The target is an HMA domain-containing protein.

Target sequence: MSVSTYTVTGMTCGHCVSSVKEEVGEVPGVTGVDVDLQSGRVDVSGDPLDDAAIRAAIAEAGYEVAG

Starting antibody Fv, numbered sequentially along each chain: VH: EVQLQQSGVELVRAGSSVKMSCKASGYTSKHSFMNWVKQRPGQGLEWIGYNYVKSGSTTYNEKFKGKTTLTVDKSSNTAYMQLRSLTSEDSAVYFCARHDVGLPVGDKYYWGQGTTLTVSS VL: DIQMTQIPSSLSASLGDRVSISCRASQDIYRSLNWYQQKPDGTIKLLIYFASNLDSGVPSRFSGSGSGTDYSLTISNLEQEDIATYFCQQDATDKWTFGGGTKLEIK

Backbone model:
């Protein structure tokens, strides 16, 4: 079980958070997604974690990964 | 522009069930949340729950779990709310309210005109 | 759940007046706050989103401000069409909560 941390910009609301959780949660291997609205921190738990797929899911939800 | 058209006035007897609809027309975002809101006469607004339209998944206000079922039919762009075991406390106007998020649409909020439900004993 | 306290519950003012409505959240909502207008016929319309952004087509005499837990809606140069009930709503969580409403009358 691994945890990867992303900083996501553009989320301003609870539904913004929920759409990110839904999209990232569909990535194979992901078992948990924790999102902090204020900081934009997204912690993704799972095994295996595919970084490129997670980043693509965040972009699909309409947001950007910092860094 | 999204427009929300709700089903018509309902007059029903206590103990029965009712299912009302909210049809969206216009451009539809893939990241949409269809919310439902209750307003009793002379009272404020009380959130019931939503469907995430893409997946159909739901989140409920705990007060309304067991009372309501929220569904979406993506092929007709229509959301439904079923209320069961009706009592006079369920007499209210019910609104659908759609929230679109994420690029390219951004934060957009749309409200239906409301459906009046009257429950008779 | 985040509780929203809205003051006043009713307000009587004259045409041309400037009025303000207060909304306080039980915790920080990071400016994720909307203001709605409900006309006497029951129709609900968004006025302000994200604390201070005016929705398209809303007259500039409406403005929103605030941060943290304290927010306000200001209506300048009151017009007859502003007779309505106003609600704040927190949007910081996916479980919406509303203020109790402010009924505005023009005397």
């Amino acid at each position: 079980m691994s945890v990867s941390t992303y900083t996501v910009t553009g989320m301003t609301c609870g539904h913004c958070v929920s759409s990110v959780k839904e999209e990232v949660g569909e990535v194979p291997g992901v078992t948990g997604v924790d999102v902090d609205l204020q900081s934009g921190r997204v912690d993704v738990s799972g095994d295996p974690l595919d970084d490129a797929a997670i980043r693509a899911a965040i972009a699909e939800a309409g947001y950007e990964v910092a860094g | 522009e999204v427009q929300l058209q709700q089903s018509g006035v309902e007059l029903v007897r206590a103990g029965s069930s009712v299912k009302m609809s909210c049809k969206a027309s216009g451009y539809t975002s893939k990241h949409s949340f269809m919310n439902w809101v209750k307003q009793r006469p002379g009272q404020g607004l009380e959130w019931i729950g939503y469907n995430y339209v893409k997946s159909g998944s739901t989140t409920y206000n705990e007060k309304f779990k067991g009372k309501t079922t929220l569904t979406v039919d993506k092929s007709s762009n229509t959301a439904y709310m079923q209320l069961r075991s009706l009592t006079s406390e369920d007499s209210a106007v019910y609104f659908c309210a759609r929230h679109d998020v994420g690029l390219p649409v951004g934060d957009k909020y749309y409200w239906g005109q409301g459906t009046t439900l009257t429950v008779s004993s | 759940d985040i509780q929203m306290t809205q003051i006043p519950s009713s307000l009587s003012a004259s045409l041309g007046d400037r009025v303000s409505i207060s909304c306080r959240a039980s915790q920080d909502i990071y400016r994720s706050l909307n203001w709605y207008q409900q006309k006497p016929d029951g129709t609900i319309k968004l006025l302000i989103y994200f604390a201070s952004n005016l929705d398209s087509g809303v007259p500039s005499r409406f403005s929103g401000s605030g941060s943290g837990t304290d927010y306000s809606l200001t209506i300048s140069n009151l017009e007859q069409e502003d007779i309505a009930t106003y609600f704040c709503q927190q949007d910081a969580t996916d479980k919406w909560t509303f203020g109790g409403g402010t009924k505005l009358e023009i005397k």

All structures and binding outcomes described here are computed predictions, not measurements.

## Round 1: light-chain D91->Y

Light-chain D91, in CDR-L3, forms a backbone-to-backbone hydrogen bond with target G14. Variant D91->Y is predicted to lower affinity, so the starting design remains the current lead.

The tyrosine keeps that bond and packs against target C13. Heavy-chain Y50 and light-chain D94 gain contacts with target S18 and G14, respectively, but light-chain F50 loses target T12. The bulky ring may disturb the fit around this target loop.

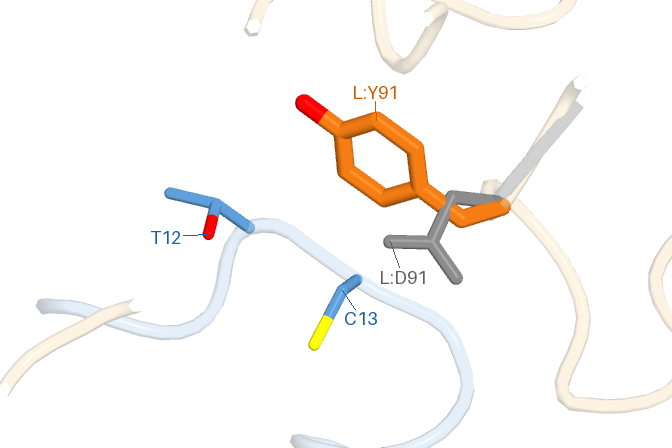
Light-chain D91->Y near target T12 and C13, with the old side chain in gray, the new one in orange and target residues in blue. Throughout, dashed lines are the polar contacts of just the one model drawn; the text counts only contacts that most of the models share.

## Round 2: heavy-chain Y52->R

Heavy-chain Y52, in CDR-H2, rests against target E22 and hydrogen-bonds to target E23. Y52->R is expected to leave the strength of the complex about the same and is not retained.

The arginine forms salt bridges with both glutamates and a hydrogen bond to target S19. Heavy-chain L103 reaches target E64, while heavy-chain V101 loses target H15. The charge suits this acidic patch, but may only compensate for the contacts given up.

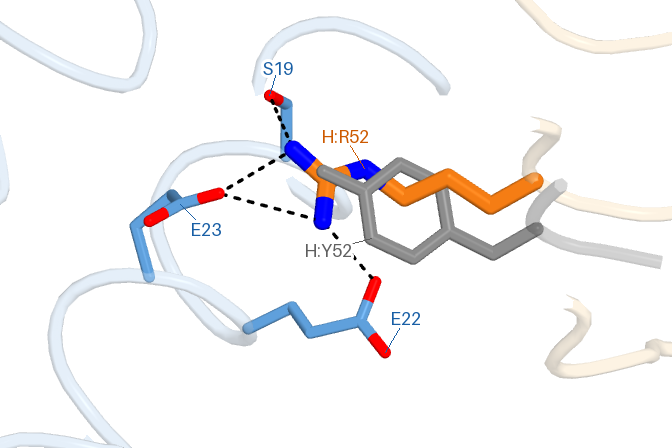
Heavy-chain Y52->R with target S19, E22 and E23.

## Round 3: heavy-chain Y50->I

Heavy-chain Y50, in CDR-H2, lies against target H15. Y50->I is a predicted loss for binding and is discarded.

The isoleucine still touches H15, but hydrogen bonds disappear between heavy-chain Y52 and target E23 and between light-chain D94 and target S18. A shorter, branched side chain probably supports the surrounding interface less well than a flat ring.

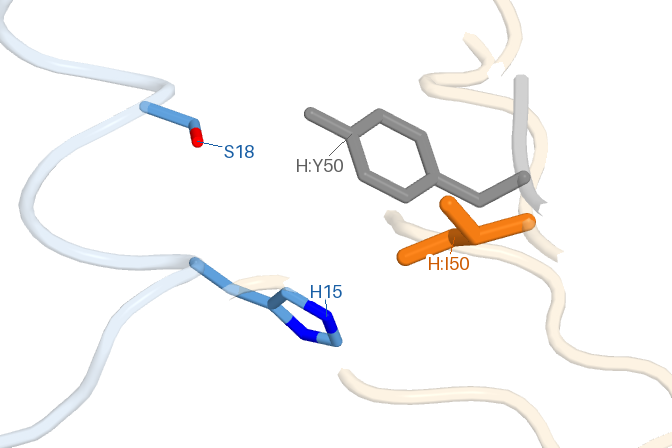
Heavy-chain Y50->I with target H15 and S18.

## Round 4: light-chain D91->S

Serine replaces light-chain D91, whose backbone bonds to that of target G14. Modeling suggests that the binder gains affinity upon D91->S, and this variant becomes the current lead.

The contacts are unchanged and do not explain the gain. Serine may avoid the cost of partly burying an unpaired charge. Since tyrosine also removes the charge yet fares worse, small size probably matters too.

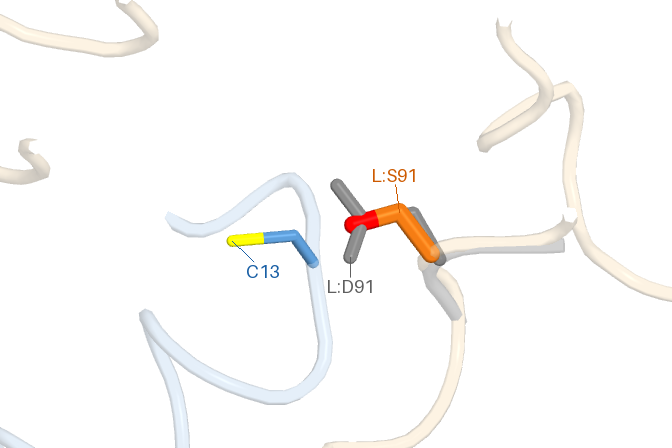
Light-chain D91->S beside target C13.

## Round 5: light-chain W96->S

Light-chain W96, in CDR-L3, packs against target H15. In the model, W96->S lowers affinity, and the tryptophan stays.

The serine makes no lasting contact with the target, and heavy-chain V101 also loses its hold on H15. The large indole likely forms a wall of the pocket around this histidine, which serine is too small to replace.

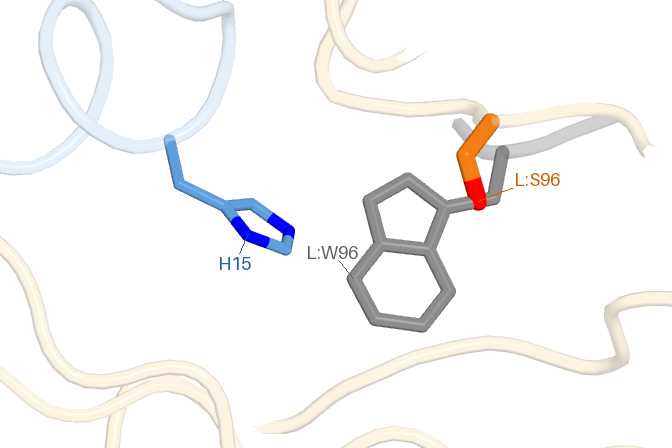
Light-chain W96->S with target H15.

## Round 6: heavy-chain S57->R

Heavy-chain S57, in CDR-H2, hydrogen-bonds to target E22. Variant S57->R is predicted to roughly preserve affinity and is not adopted.

The arginine lies along E22 and forms a salt bridge with it, while the backbone of light-chain D94 gains a hydrogen bond to target H15. Desolvating and ordering a long, charged side chain may cost as much as the ion pair returns.

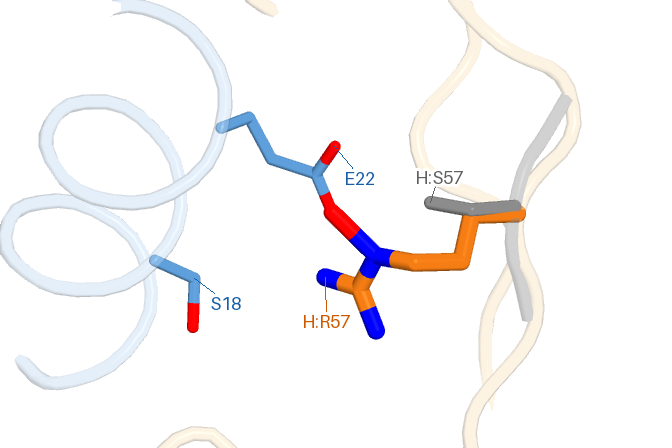
Heavy-chain S57->R with target S18 and E22.

## Round 7: light-chain Y30->R

Light-chain Y30, in CDR-L1, sits against target Q38. Y30->R is expected to weaken the complex, and the current lead is kept.

The arginine also packs against Q38, so the contacts alone do not account for the decline. A rigid ring may cover the neutral glutamine better than a flexible side chain whose charge finds no partner.

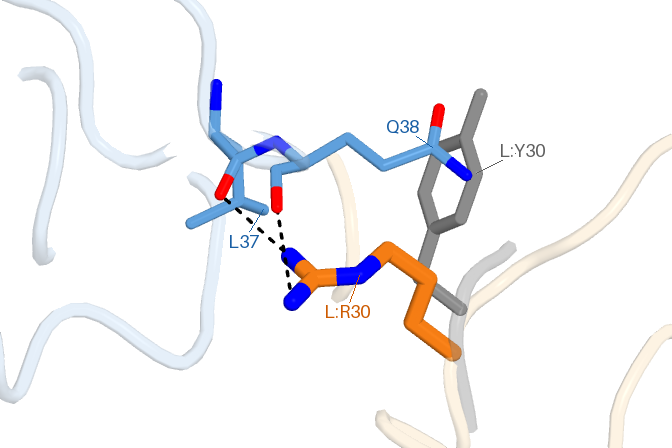
Light-chain Y30->R with target L37 and Q38.

## Round 8: heavy-chain H31->N

Heavy-chain H31, in CDR-H1, hydrogen-bonds to the backbone of target E60 and touches target A61. H31->N is a computed gain for binding and joins light-chain S91 in the current lead.

The asparagine preserves these interactions and adds a hydrogen bond to target S19, although heavy-chain Y52 no longer packs against that serine. The compact amide, both a donor and an acceptor, appears well suited to bridging these helical parts of the target.

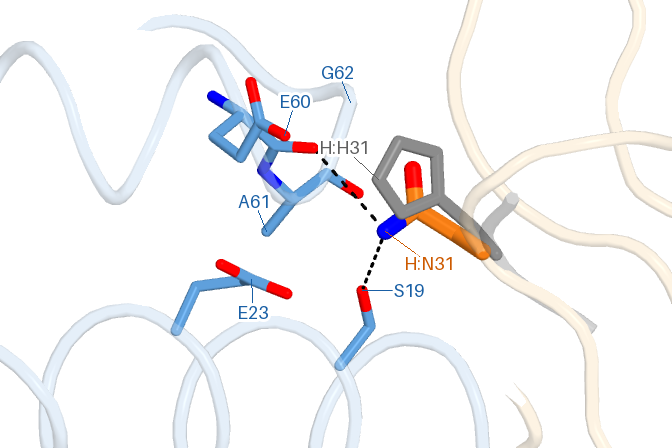
Heavy-chain H31->N with target S19, E23, E60, A61 and G62.

## Round 9: heavy-chain V101->F

Heavy-chain V101, in CDR-H3, nestles against target H15 and C16. Modeling suggests that the binder loses a great deal of affinity upon V101->F, which is rejected.

The phenylalanine packs against target S19 and Y63 instead, and heavy-chain N31 loses its interactions with target S19, E60 and A61. New contacts from heavy-chain Y52 to target S19 and from heavy-chain K54 to the target E60 backbone do not compensate. The ring is probably too large for the valine site and displaces N31.

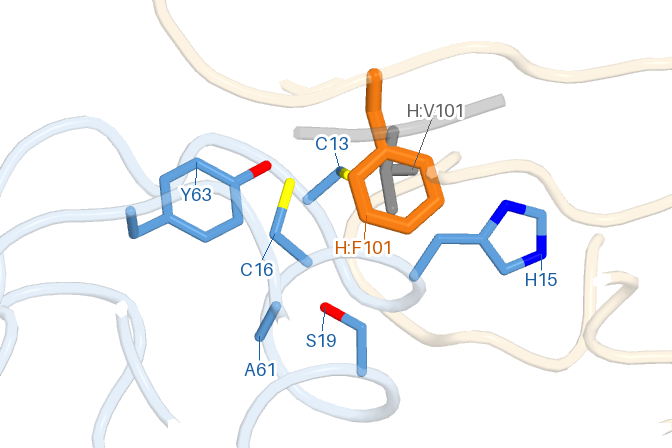
Heavy-chain V101->F with target C13, H15, C16, S19, A61 and Y63.

## Round 10: light-chain A92->Y

Light-chain A92, in CDR-L3, shares a backbone hydrogen bond with target G14. A92->Y keeps predicted affinity about the same and is not carried forward.

The backbone bond persists, the ring reaches target L37, and light-chain D94 gains packing against G14. There seems to be room for a large side chain here, but little reward for filling it.

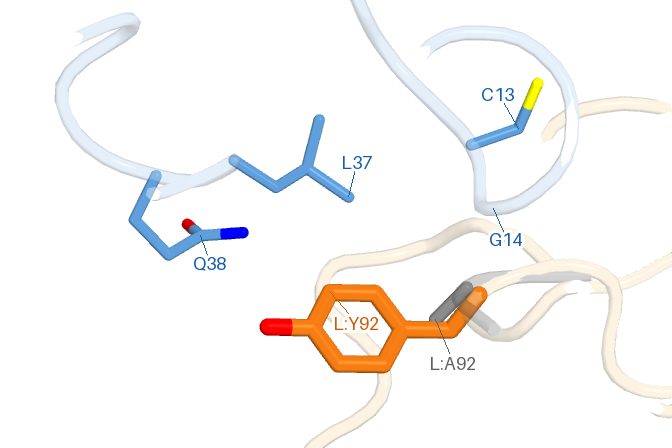
Light-chain A92->Y with target C13, G14, L37 and Q38.

## Round 11: light-chain Y30->F

This substitution removes the hydroxyl from light-chain Y30, which packs against target Q38. Variant Y30->F is scored in the model as roughly affinity-preserving, and the current lead stands.

The phenylalanine maintains the Q38 contact. Together with the arginine result, this suggests that the ring matters and the hydroxyl is dispensable.

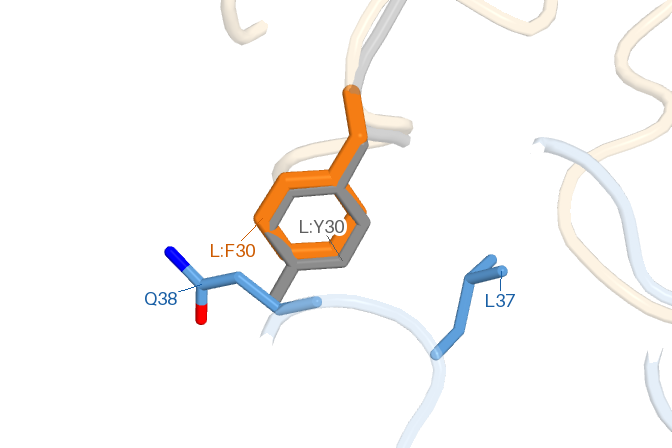
Light-chain Y30->F with target L37 and Q38.

## Round 12: heavy-chain S57->T

Threonine adds a methyl group to heavy-chain S57, a hydrogen-bond partner of target E22. S57->T is expected to leave the complex about as stable as before and is not retained.

The threonine keeps the hydrogen bond and adds packing against E22. Serine, threonine and arginine perform alike, so a simple donor may be all this site needs.

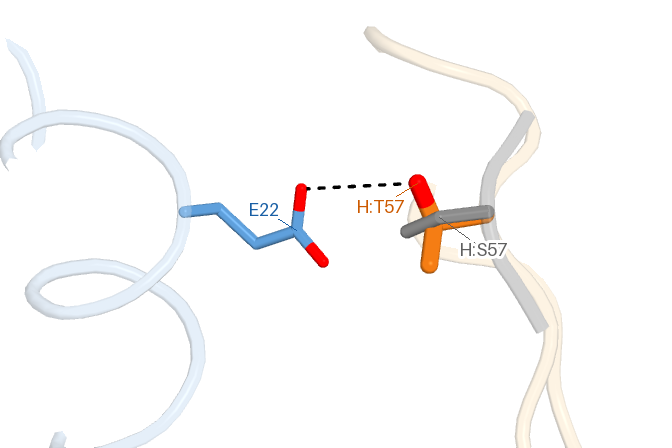
Heavy-chain S57->T with target E22.

## Round 13: heavy-chain F33->Q

Heavy-chain F33, in CDR-H1, covers target H15, S18 and S19 along a helix. F33->Q is a modeled loss for binding and is dropped.

The glutamine touches H15 and hydrogen-bonds to its backbone, but no longer covers the serines. Heavy-chain Y50, heavy-chain Y52 and light-chain D94 gain contacts with target S18, S19 and H15, respectively. These additions apparently cannot replace a broad aromatic face against the helix.

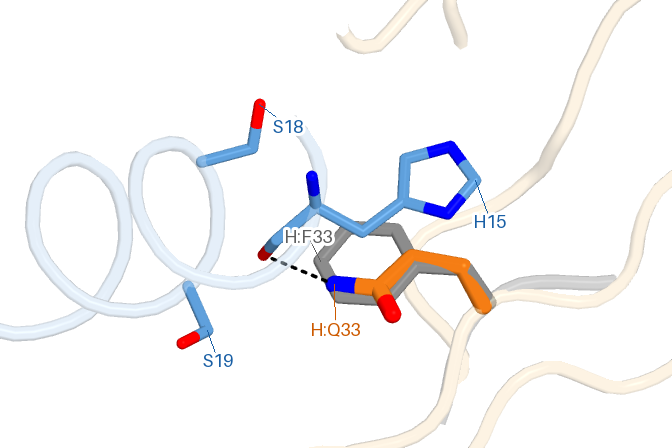
Heavy-chain F33->Q with target H15, S18 and S19.

## Round 14: heavy-chain Y50->F

Phenylalanine replaces heavy-chain Y50, which flanks target H15. Modeling suggests that the binder essentially retains its affinity upon Y50->F, and the current lead is unchanged.

The ring still packs against H15, and the neighboring hydrogen bonds lost with isoleucine survive. Aromatic shape therefore seems more important here than either the hydroxyl or hydrophobicity alone.

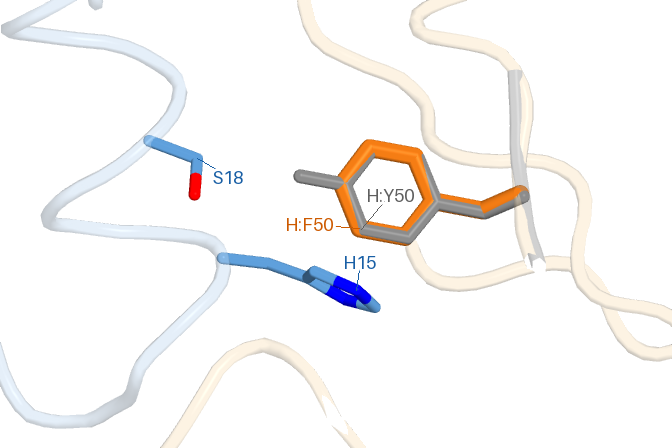
Heavy-chain Y50->F with target H15 and S18.

## Round 15: heavy-chain D107->E

In the current lead, heavy-chain D107 of CDR-H3 only grazes target T12. D107->E raises predicted affinity and enters the current lead alongside light-chain S91 and heavy-chain N31.

The glutamate hydrogen-bonds to T12 and packs against target C13 and C16, while the backbone of light-chain D94 gains a hydrogen bond to target H15. The charge is unchanged, so the benefit likely comes from the reach of the extra methylene.

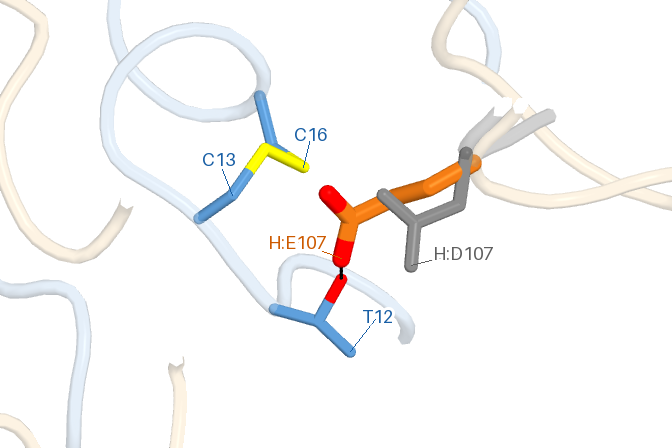
Heavy-chain D107->E with target T12, C13 and C16.

## Round 16: light-chain Y30->F

Light-chain Y30, still against target Q38, is again replaced by phenylalanine, now with heavy-chain E107 present. Variant Y30->F is predicted to roughly preserve affinity and is not adopted.

Packing against Q38 persists, supporting the inference that the hydroxyl contributes little in either background.

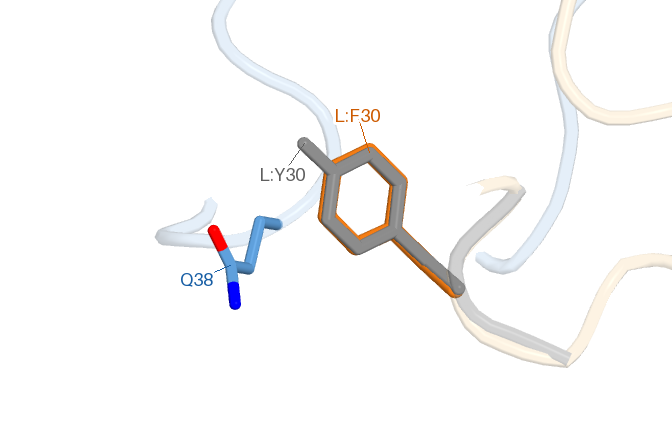
Light-chain Y30->F with target Q38.

## Round 17: light-chain A92->S

Serine introduces a hydroxyl at light-chain A92, which engages target G14 through its backbone. A92->S is expected to leave binding essentially unchanged, and alanine is kept.

The backbone hydrogen bond remains and no contact is added. The similar results for alanine, tyrosine and serine suggest that this position works mainly through its main chain.

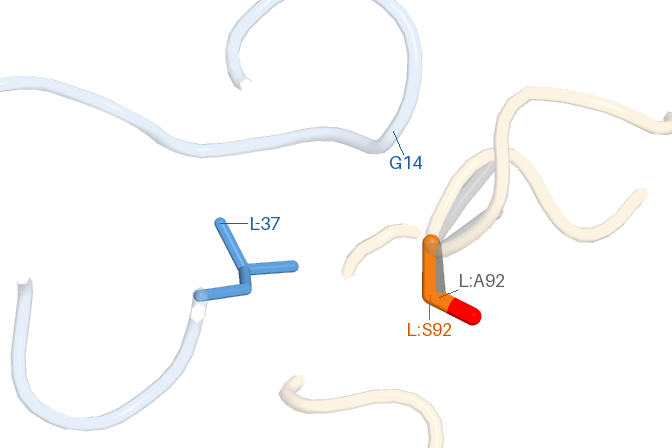
Light-chain A92->S with target G14 and L37.

## Final design

The best design carries light-chain D91->S, heavy-chain H31->N and heavy-chain D107->E. It is predicted to bind far better than the starting design, and its interface is modeled with confidence.

Final sequence: VH: EVQLQQSGVELVRAGSSVKMSCKASGYTSKNSFMNWVKQRPGQGLEWIGYNYVKSGSTTYNEKFKGKTTLTVDKSSNTAYMQLRSLTSEDSAVYFCARHDVGLPVGEKYYWGQGTTLTVSS VL: DIQMTQIPSSLSASLGDRVSISCRASQDIYRSLNWYQQKPDGTIKLLIYFASNLDSGVPSRFSGSGSGTDYSLTISNLEQEDIATYFCQQSATDKWTFGGGTKLEIK

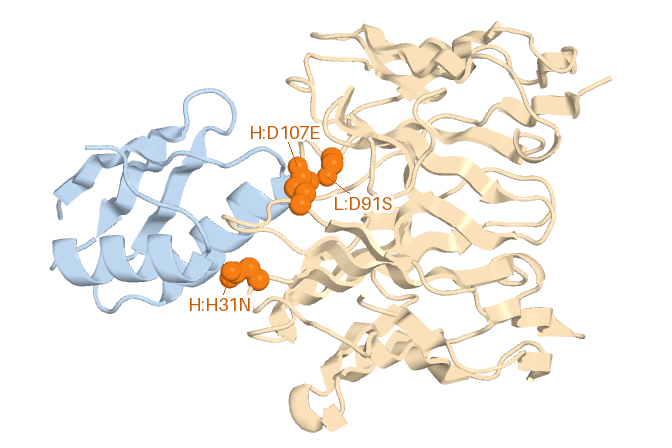
The final complex, with the target in pale blue, the binder in pale orange and side chains that differ from the starting design as orange spheres.

## What the predictions favor

The predictions favor a snug, largely aromatic enclosure for target H15: phenylalanine at heavy-chain 33, tyrosine or phenylalanine at heavy-chain 50, tryptophan at light-chain 96 and a compact valine at heavy-chain 101. Heavy-chain H99 also hydrogen-bonds to H15 but is untested.

Around target T12 to C16, they favor the reach of glutamate at heavy-chain 107 and a small, neutral residue at light-chain 91. Light-chain 91 and 92 both hold target G14 through their backbones, with 92 tolerating varied side chains. Asparagine at heavy-chain 31 links target S19 to the E60 backbone, and an aromatic ring at light-chain 30 suits target Q38.

Target E22, E23 and E60 are met by hydrogen-bond donors at heavy-chain 52 and 57 and by the untested heavy-chain K30 and K54. Arginine at heavy-chain 52 or 57 adds salt bridges without a predicted benefit.

The changes to avoid are bulky rings at heavy-chain 101 or light-chain 91, loss of the aromatic residues around target H15, and arginine at light-chain 30.